Researcher: What does the binder, a nanobody, cover on this target?

Modeller: A patch of helices and loops on a helix-turn-helix transcriptional regulator from Rhizobiaceae, a fold that typically binds DNA. The patch mixes small nonpolar residues, basic lysines and arginines, and a glycine-containing loop. Structures and effects alike are computed, each effect being judged from a predicted model of the complex, and nothing here is measured.

Researcher: Here are the two starting sequences, numbered sequentially along each chain rather than by an antibody scheme.
Target: MENEHALTLWRKSHKPKAVTQAALGKALGISRWYVNRLETGNRTPSFDLAMKIERVTGGEVKARDFAKSEEAEQ
Starting binder: QVQLQESGGGLVQAGGSLRLSCVASGRISDIDNMVWFRQAPGKERKFVAAILEIYERYAESVKGRFTISRDNAKNTVHLQMNSLKPEDTAVYYCHSYNALRNIDYWGKGTQVTVSS

Predicted complex (target, then binder):
Amino acid sequence: MENEHALTLWRKSHKPKAVTQAALGKALGISRWYVNRLETGNRTPSFDLAMKIERVTGGEVKARDFAKSEEAEQ
Amino acid sequence: QVQLQESGGGLVQAGGSLRLSCVASGRISDIDNMVWFRQAPGKERKFVAAILEIYERYAESVKGRFTISRDNAKNTVHLQMNSLKPEDTAVYYCHSYNALRNIDYWGKGTQVTVSS
């Protein structure tokens, strides 16, 4: 509700509809459930996967978008 | 191995239109997405538009003016550019990244010049 992950926002900004987690997973060679865990913060991608995501998204989702250093609960 | 070749650039007056094409050849099964970038002199290369399967995405500066489309029968992606502005002047590159093979493919670019 408050903040969606940058990757979630990227998927939802497409036409005619949001890229599904399944479609993104197919492009990355990972499961839709792994995509979901990345977006919810339940899993941090490897550096290699983060760079693949950056390249798949045309640079719009960066590796730092998966970092938890900001710790929003504080 | 894939080769990407852009075409359709040129000189056009503001308010005009151009249609860019990017044709893929070689191992075309490696082409999943297609992305247009542009680079003005002295500037960083910037995202313009992308197509993945049926899903289209556009930079905010081009929404409503540019349309990306794919012709799979010809292994070609088009960028229809309408209502062109001088700010659209740049070299336009097509790009594809295959994440499964971790390989980038880049075209050589096509110049678009929009005069006021």

Modeller: In the starting model, the binder's CDR2 lies along target residues 10 to 27 and reaches E60, while its CDR3 covers L28, K52, R55 and V56. Framework residues F37 and F47 rest against target G58 and E60.

Researcher: Take the first edit, L to F at position 52. L52 is in CDR2 and rests against target A27. Describe the predicted effect on binding.

Modeller: None. The mutant ranks about level with the start, which stays the best design so far. F52 keeps A27 and adds target A23, but binder Y55 lets go of A23, R57 loses its packing against E60, and A99 loses a backbone hydrogen bond to K52. The larger ring probably gains locally about what is lost around it.

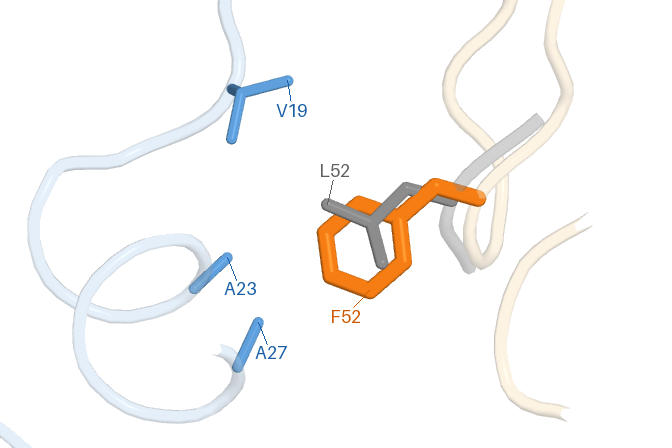
L52F, with the old side chain in gray, the new one in orange and target residues V19, A23 and A27 in blue. The close-ups each come from a single predicted structure, whose polar contacts are dashed; the text follows the consensus of the predictions, so the two can differ.

Researcher: Next is N to T at position 33, in CDR1. N33 only grazes target V56. Should the edit be avoided?

Modeller: No, the predictions have it improving binding, and T33 is carried forward. It now sits against V56, and neighbouring I31 gains contact with target K26 and A27. Threonine's methyl group likely suits valine better than asparagine's wholly polar amide does.

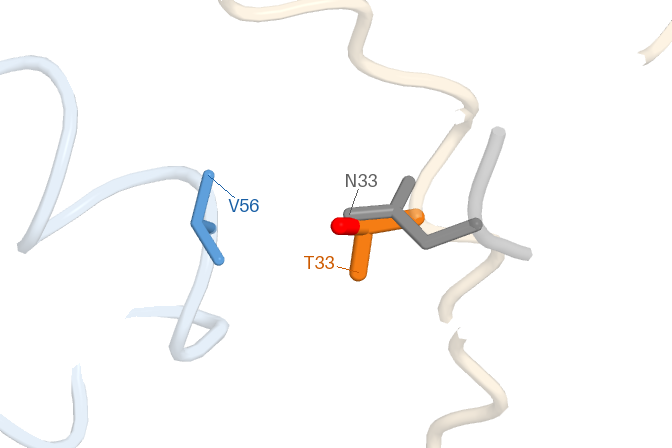
N33T beside target residue V56.

Researcher: Back to position 52, this time L to M, with L52 still on target A27. Does this mutant represent an improvement in predicted binding?

Modeller: No, it is a large predicted regression, so L52 stays. M52 leaves A27 for target V19. Binder I31 also loses K26 and A27, and T33 loses V56. Methionine is as greasy as leucine but longer and more flexible, so shape, rather than polarity, is the likelier problem.

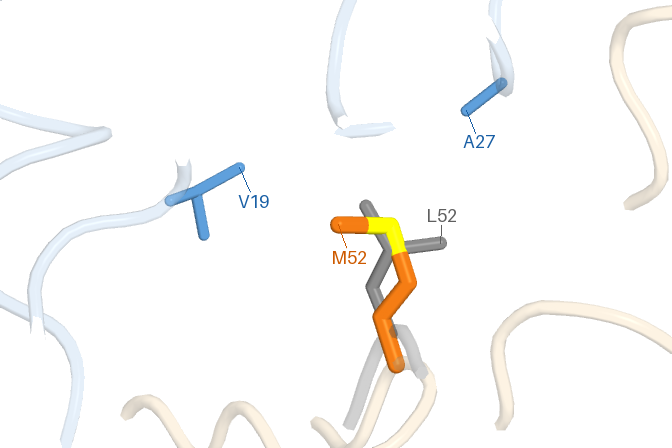
L52M near target residues V19 and A27.

Researcher: Now three edits together: Y to H at position 55, E to S at 56 and L to G at 100. In CDR2, Y55 covers target H14, K17, A18, V19 and A23, while E56 makes a backbone-to-backbone hydrogen bond with K15. In CDR3, L100 rests on L28. A verdict on the predicted effect?

Modeller: Decline, and a large one; none of the three is kept. H55 holds H14, K17 and V19 and its side chain hydrogen-bonds to the backbone of K17, but A18 and A23 are lost. S56 keeps the backbone bond to K15. G100 has no side chain to cover L28, and binder I31 loses A27. Less nonpolar cover is a plausible cause, though the three edits can't be separated.

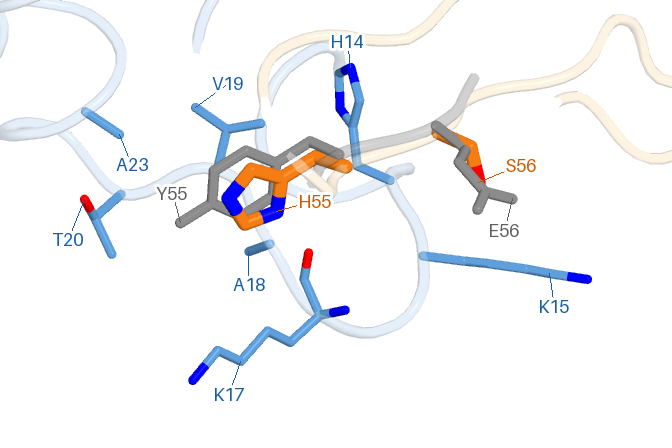
Y55H and E56S, with target residues H14, K15, K17, A18, V19, T20 and A23.

Researcher: At position 104 in CDR3, the edit is D to E. In the best design so far, D104 only skims target R55. Should that be avoided?

Modeller: No, predicted binding improves, and E104 is carried forward. The contacts don't say why: E104 skims R55 just as D104 does. Both are acids facing a basic residue, and glutamate is merely one carbon longer.

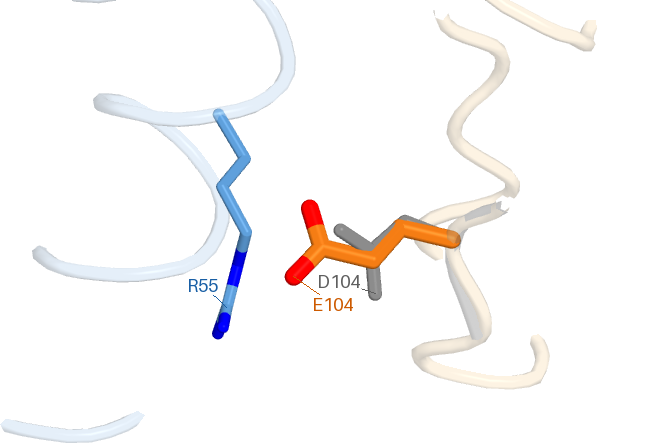
D104E beside target residue R55.

Researcher: E to M at position 53, in CDR2, comes next. E53 has only a marginal contact with target A23. Does the mutant improve predicted binding?

Modeller: Yes, an improvement, and M53 joins the best design so far. It lies against both A23 and K26, although binder L100 gives up L28. A long nonpolar side chain probably covers the alanine and the carbon chain of the lysine better than a charged one.

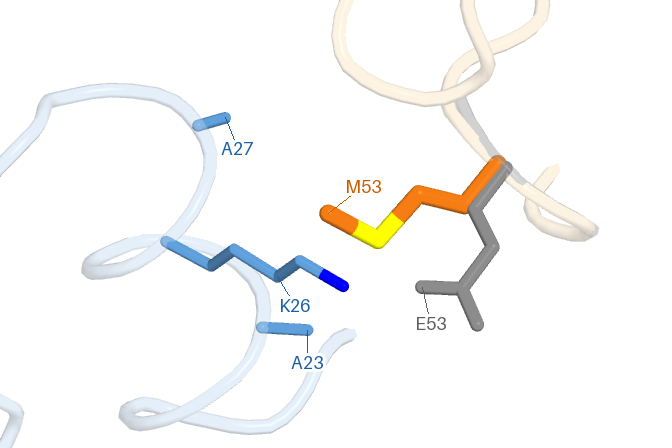
E53M, with target residues A23, K26 and A27.

Researcher: Consider Y to D at position 97. Y97 is in CDR3 and touches target K52, R55 and V56. What happens to predicted binding?

Modeller: Decline, and a steep one, so Y97 stays. The model doesn't settle on a reliable placement for D97, so no contacts can be read from it. Aspartate's negative charge might seem welcome beside K52 and R55, but it is small and has no ring to spread over them, which probably matters more.

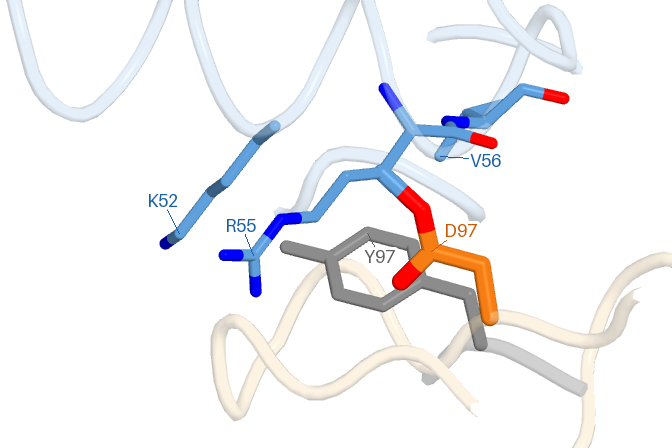
Y97D, with target residues K52, R55 and V56.

Researcher: Another triple: T to S at position 33, Y to R at 97 and A to M at 99. T33's side chain hydrogen-bonds to the backbone of target V56 and rests against that residue. Y97 still covers K52, R55 and V56. A99, in CDR3, sits on L28 and makes a hydrogen bond to K52 through its own backbone. Should this combination be avoided?

Modeller: Yes, predicted binding drops heavily, and all three edits are dropped. None of the new residues has a dependable position in the model. R97 would bring positive charge towards K52 and R55, a likely source of repulsion, but the share of each edit is unknown.

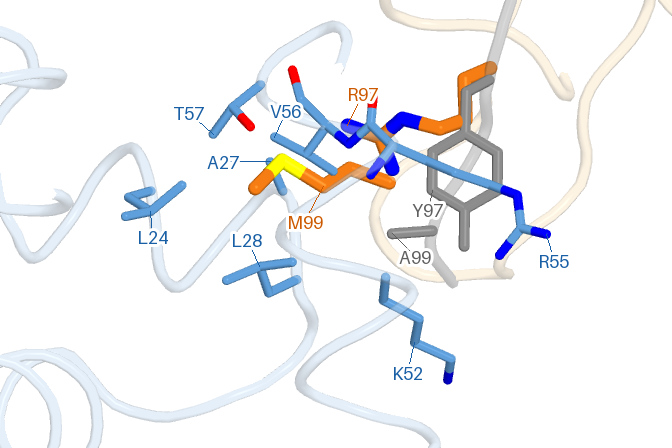
A99M and Y97R laid onto the earlier design's pose, with target residues L24, A27, L28, K52, R55, V56 and T57.

Researcher: L to F at position 52 again, now with T33, M53 and E104 in place. L52 still contacts target A27. Is it an improvement in predicted binding this time?

Modeller: No, a regression, of moderate size, and L52 stays. F52 actually touches more of the target: V19, L24 and A27. Binder I54 also gains P16, and L100 gains A27. Against that, F47 loses G58, and R57's side chain loses its hydrogen bond to the backbone of S13. The bulkier ring may be disturbing its surroundings, so more contacts at one position don't guarantee a better interface.

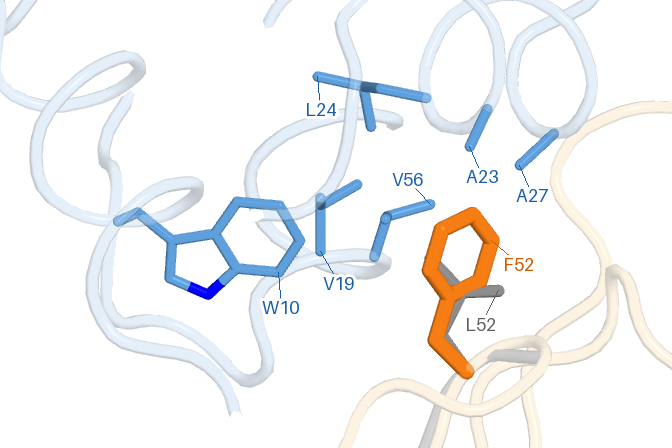
L52F in the updated design, with target residues W10, V19, A23, L24, A27 and V56.

Researcher: Y to W at position 97 keeps an aromatic residue where Y97 meets target K52, R55 and V56. A verdict on the predicted effect?

Modeller: Decline, again a large one, and the edit isn't kept. W97 holds K52 and R55 but loses V56. Elsewhere, binder T33 loses its packing against V56, F47 loses G58, and R57 loses its bond to the S13 backbone. Tryptophan is bulkier than tyrosine, so an aromatic ring alone seems not to be enough; its size and shape appear to count too.

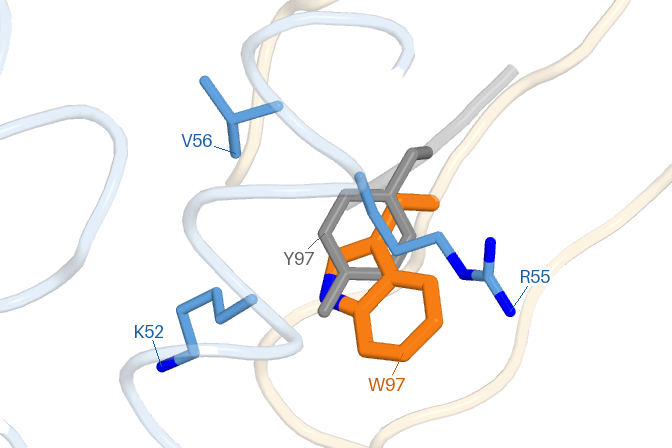
Y97W, with target residues K52, R55 and V56.

Researcher: What about N to L at position 102, in CDR3? N102 rests against target K52. Should it be avoided?

Modeller: Yes, predicted binding falls sharply, and N102 stays. L102 still touches K52, and A99 gains that contact too. The losses are in CDR1: I31 comes away from K26 and A27, and T33 loses its hydrogen bond to the V56 backbone. Leucine can't offer the polar group that asparagine presents near a charged lysine, but that only partly accounts for so large a drop.

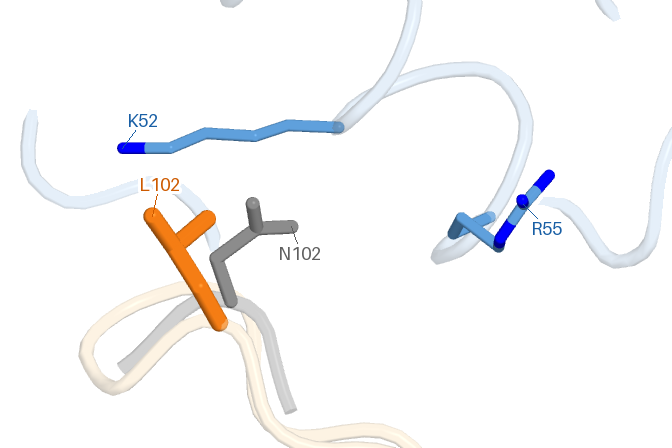
N102L, with target residues K52 and R55.

Researcher: Y to H at position 97 offers a smaller ring in place of the tyrosine on target K52, R55 and V56. Does that improve predicted binding?

Modeller: No, it is a large regression, and Y97 remains. The model gives H97 no trustworthy placement. Histidine is aromatic but smaller and more polar than tyrosine, so it probably covers this patch poorly.

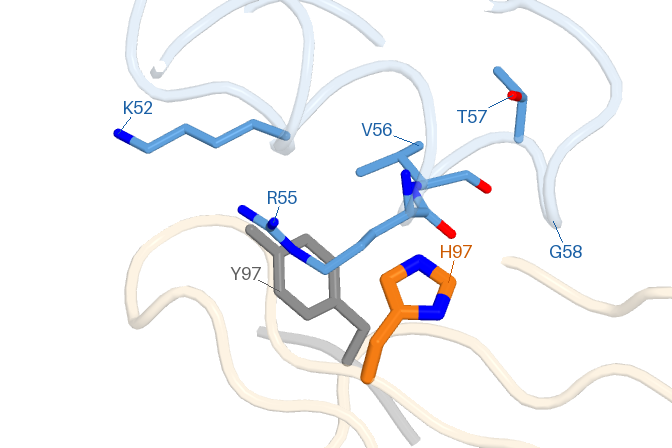
Y97H, with target residues K52, R55, V56, T57 and G58.

Researcher: In CDR1, try I to V at position 31. I31 touches target K26 and A27. A verdict on predicted binding?

Modeller: None, in the sense of no clear change, so I31 stays for now. V31 keeps both contacts, and binder L100 regains L28. Valine is only one carbon shorter and equally nonpolar, which fits a neutral result.

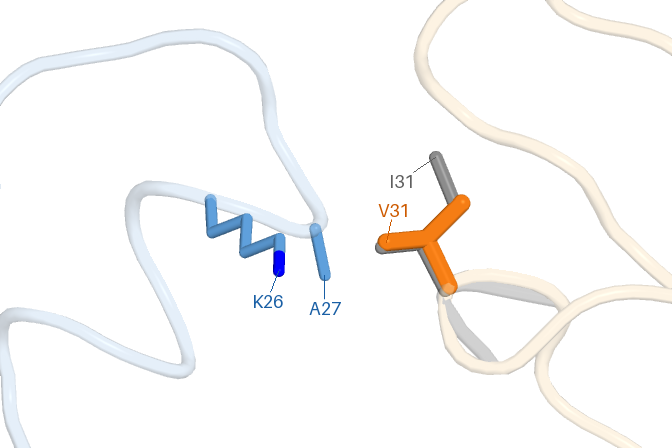
I31V, with target residues K26 and A27.

Researcher: Then Y to S at position 97, where tyrosine spans target K52, R55 and V56. Should it be avoided?

Modeller: Yes, predicted binding drops by a wide margin, and the edit is discarded. S97 has no reliable position in the model. Serine keeps a hydroxyl but loses the ring, so the hydroxyl alone evidently can't stand in for tyrosine in these predictions.

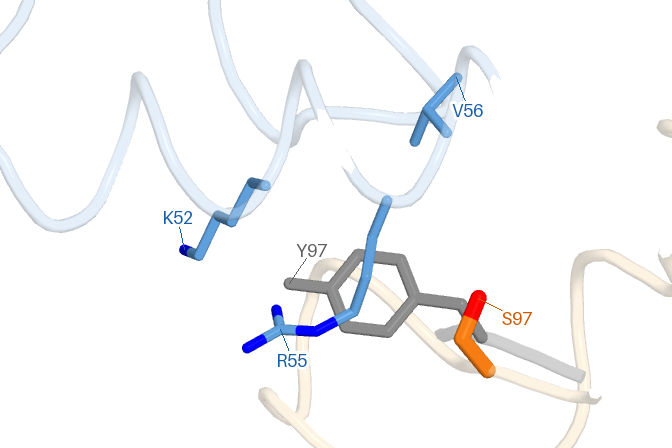
Y97S, with target residues K52, R55 and V56.

Researcher: T to V at position 33 would remove the side-chain hydrogen bond to the backbone of target V56, where T33 also packs. Is the mutant better in predicted binding?

Modeller: Neither better nor worse, so T33 stays. V33 loses the hydrogen bond but still sits against V56, and binder L100 gains L28. The two side chains are nearly the same size, and valine's extra nonpolar surface may offset the missing bond.

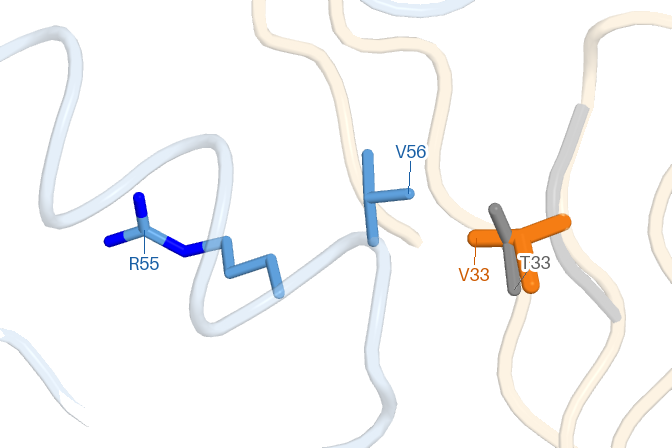
T33V, with target residues R55 and V56.

Researcher: Here are three at once: I to V at position 31, R to N at 57 and E to Q at 104. I31 touches target K26 and A27. R57, in CDR2, packs against W10 and H14, pairs its charge with E60, and hydrogen-bonds to both the side chain and backbone of S13. E104 now forms a salt bridge with R55. One word?

Modeller: Improvement, as predicted, and all three are carried forward. V31 keeps K26 only. N57 keeps H14 and one hydrogen bond to S13, but loses W10 and E60. Q104 just brushes R55, while L100 gains L28. So the mutant ranks higher despite losing two salt bridges. Perhaps those charges cost more to strip of water than their pairing returns. I31V alone is neutral, but the gain can't be divided between R57N, E104Q and the combination.

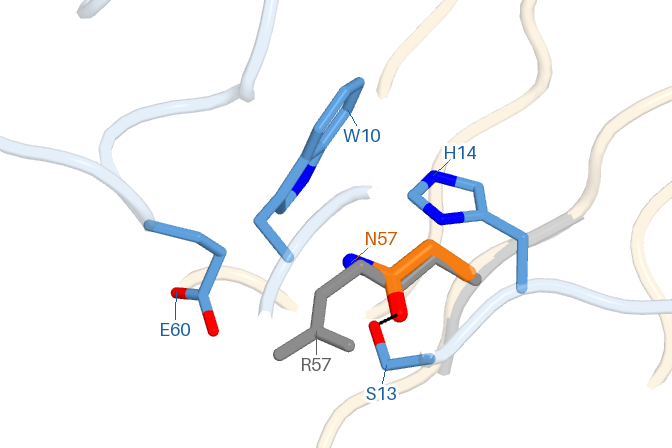
R57N, with target residues W10, S13, H14 and E60.

Researcher: With those in place, consider T to L at position 33, where T33 still packs on target V56 and bonds to its backbone. Should it be avoided?

Modeller: Yes, predicted binding drops, though not drastically, and T33 stays. L33 keeps its packing on V56 but loses the hydrogen bond. A99 gains a backbone bond to K52 and L100 gains A27, yet V35, F37 and F47 all lose G58. Leucine's extra bulk is probably pushing the neighbouring contacts out of place.

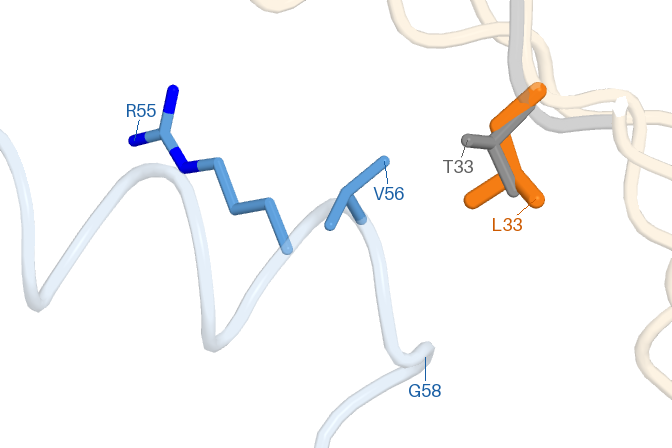
T33L, with target residues R55, V56 and G58.

Researcher: Y to V at position 55 replaces the CDR2 tyrosine that covers target H14, K17, A18, V19 and A23. Does it improve predicted binding?

Modeller: No, it is a severe regression, and Y55 is retained. The model finds no dependable placement for V55. Valine is nonpolar but much smaller and has no ring, so it probably can't span the same five residues.

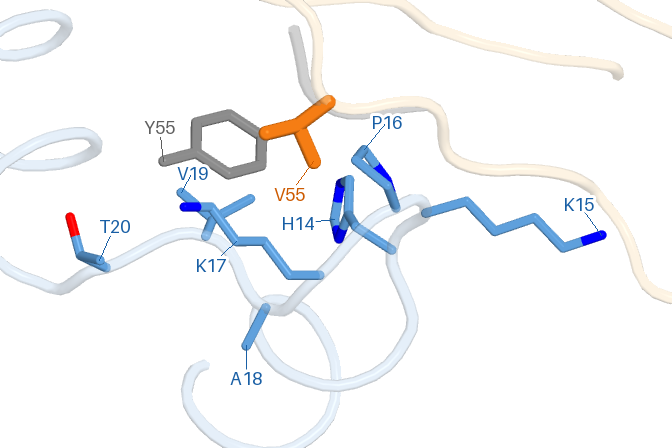
Y55V laid onto the earlier design's pose, with target residues H14, K15, P16, K17, A18, V19 and T20.

Researcher: Which design is the overall best?

Modeller: The one carrying I31V, N33T, E53M, R57N and D104Q relative to the start. It ranks far above the start in the predictions, with a confidently modelled interface, but whether it really binds is unknown.
Final binder: QVQLQESGGGLVQAGGSLRLSCVASGRISDVDTMVWFRQAPGKERKFVAAILMIYENYAESVKGRFTISRDNAKNTVHLQMNSLKPEDTAVYYCHSYNALRNIQYWGKGTQVTVSS

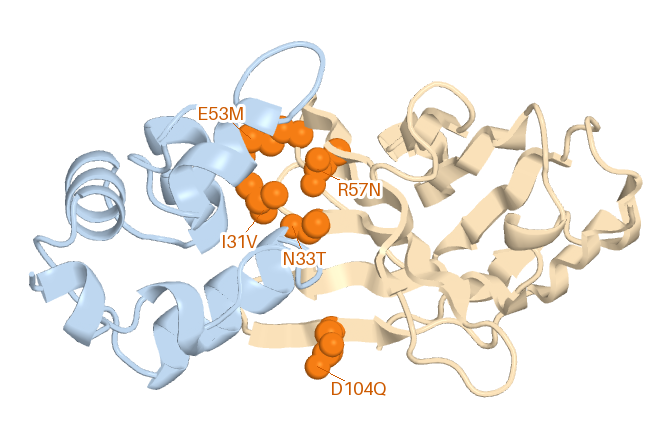
The whole final complex, with the target in pale blue, the binder in pale orange and the side chains that differ from the start as orange spheres.

Researcher: So what does this target want from a binder?

Modeller: The predictions favor two tyrosines above all. At position 97, tyrosine covers target K52, R55 and V56; aspartate, tryptophan, histidine and serine each fare far worse alone, as does arginine within a triple. At 55, tyrosine spans H14 to A23; valine is far worse, and histidine fails in a group.

Between them, the binder wants nonpolar side chains of the right size. Leucine suits position 52 against A27, where methionine is much worse and phenylalanine is neutral at first, then worse. Position 33 favors threonine or valine against V56, while leucine is too much. Methionine at 53 suits A23 and K26, and either isoleucine or valine serves at 31.

Polar residues have their place too. Asparagine at 102, by K52, is far better than leucine. Uncharged asparagine at 57 and glutamine at 104 arrive in a winning group, so charge pairs with E60 and R55 look dispensable, though neither edit is tested alone.

What to avoid is shrinking or reshaping the tyrosines, adding bulk at 33 or 52, and judging an edit by its contact count alone.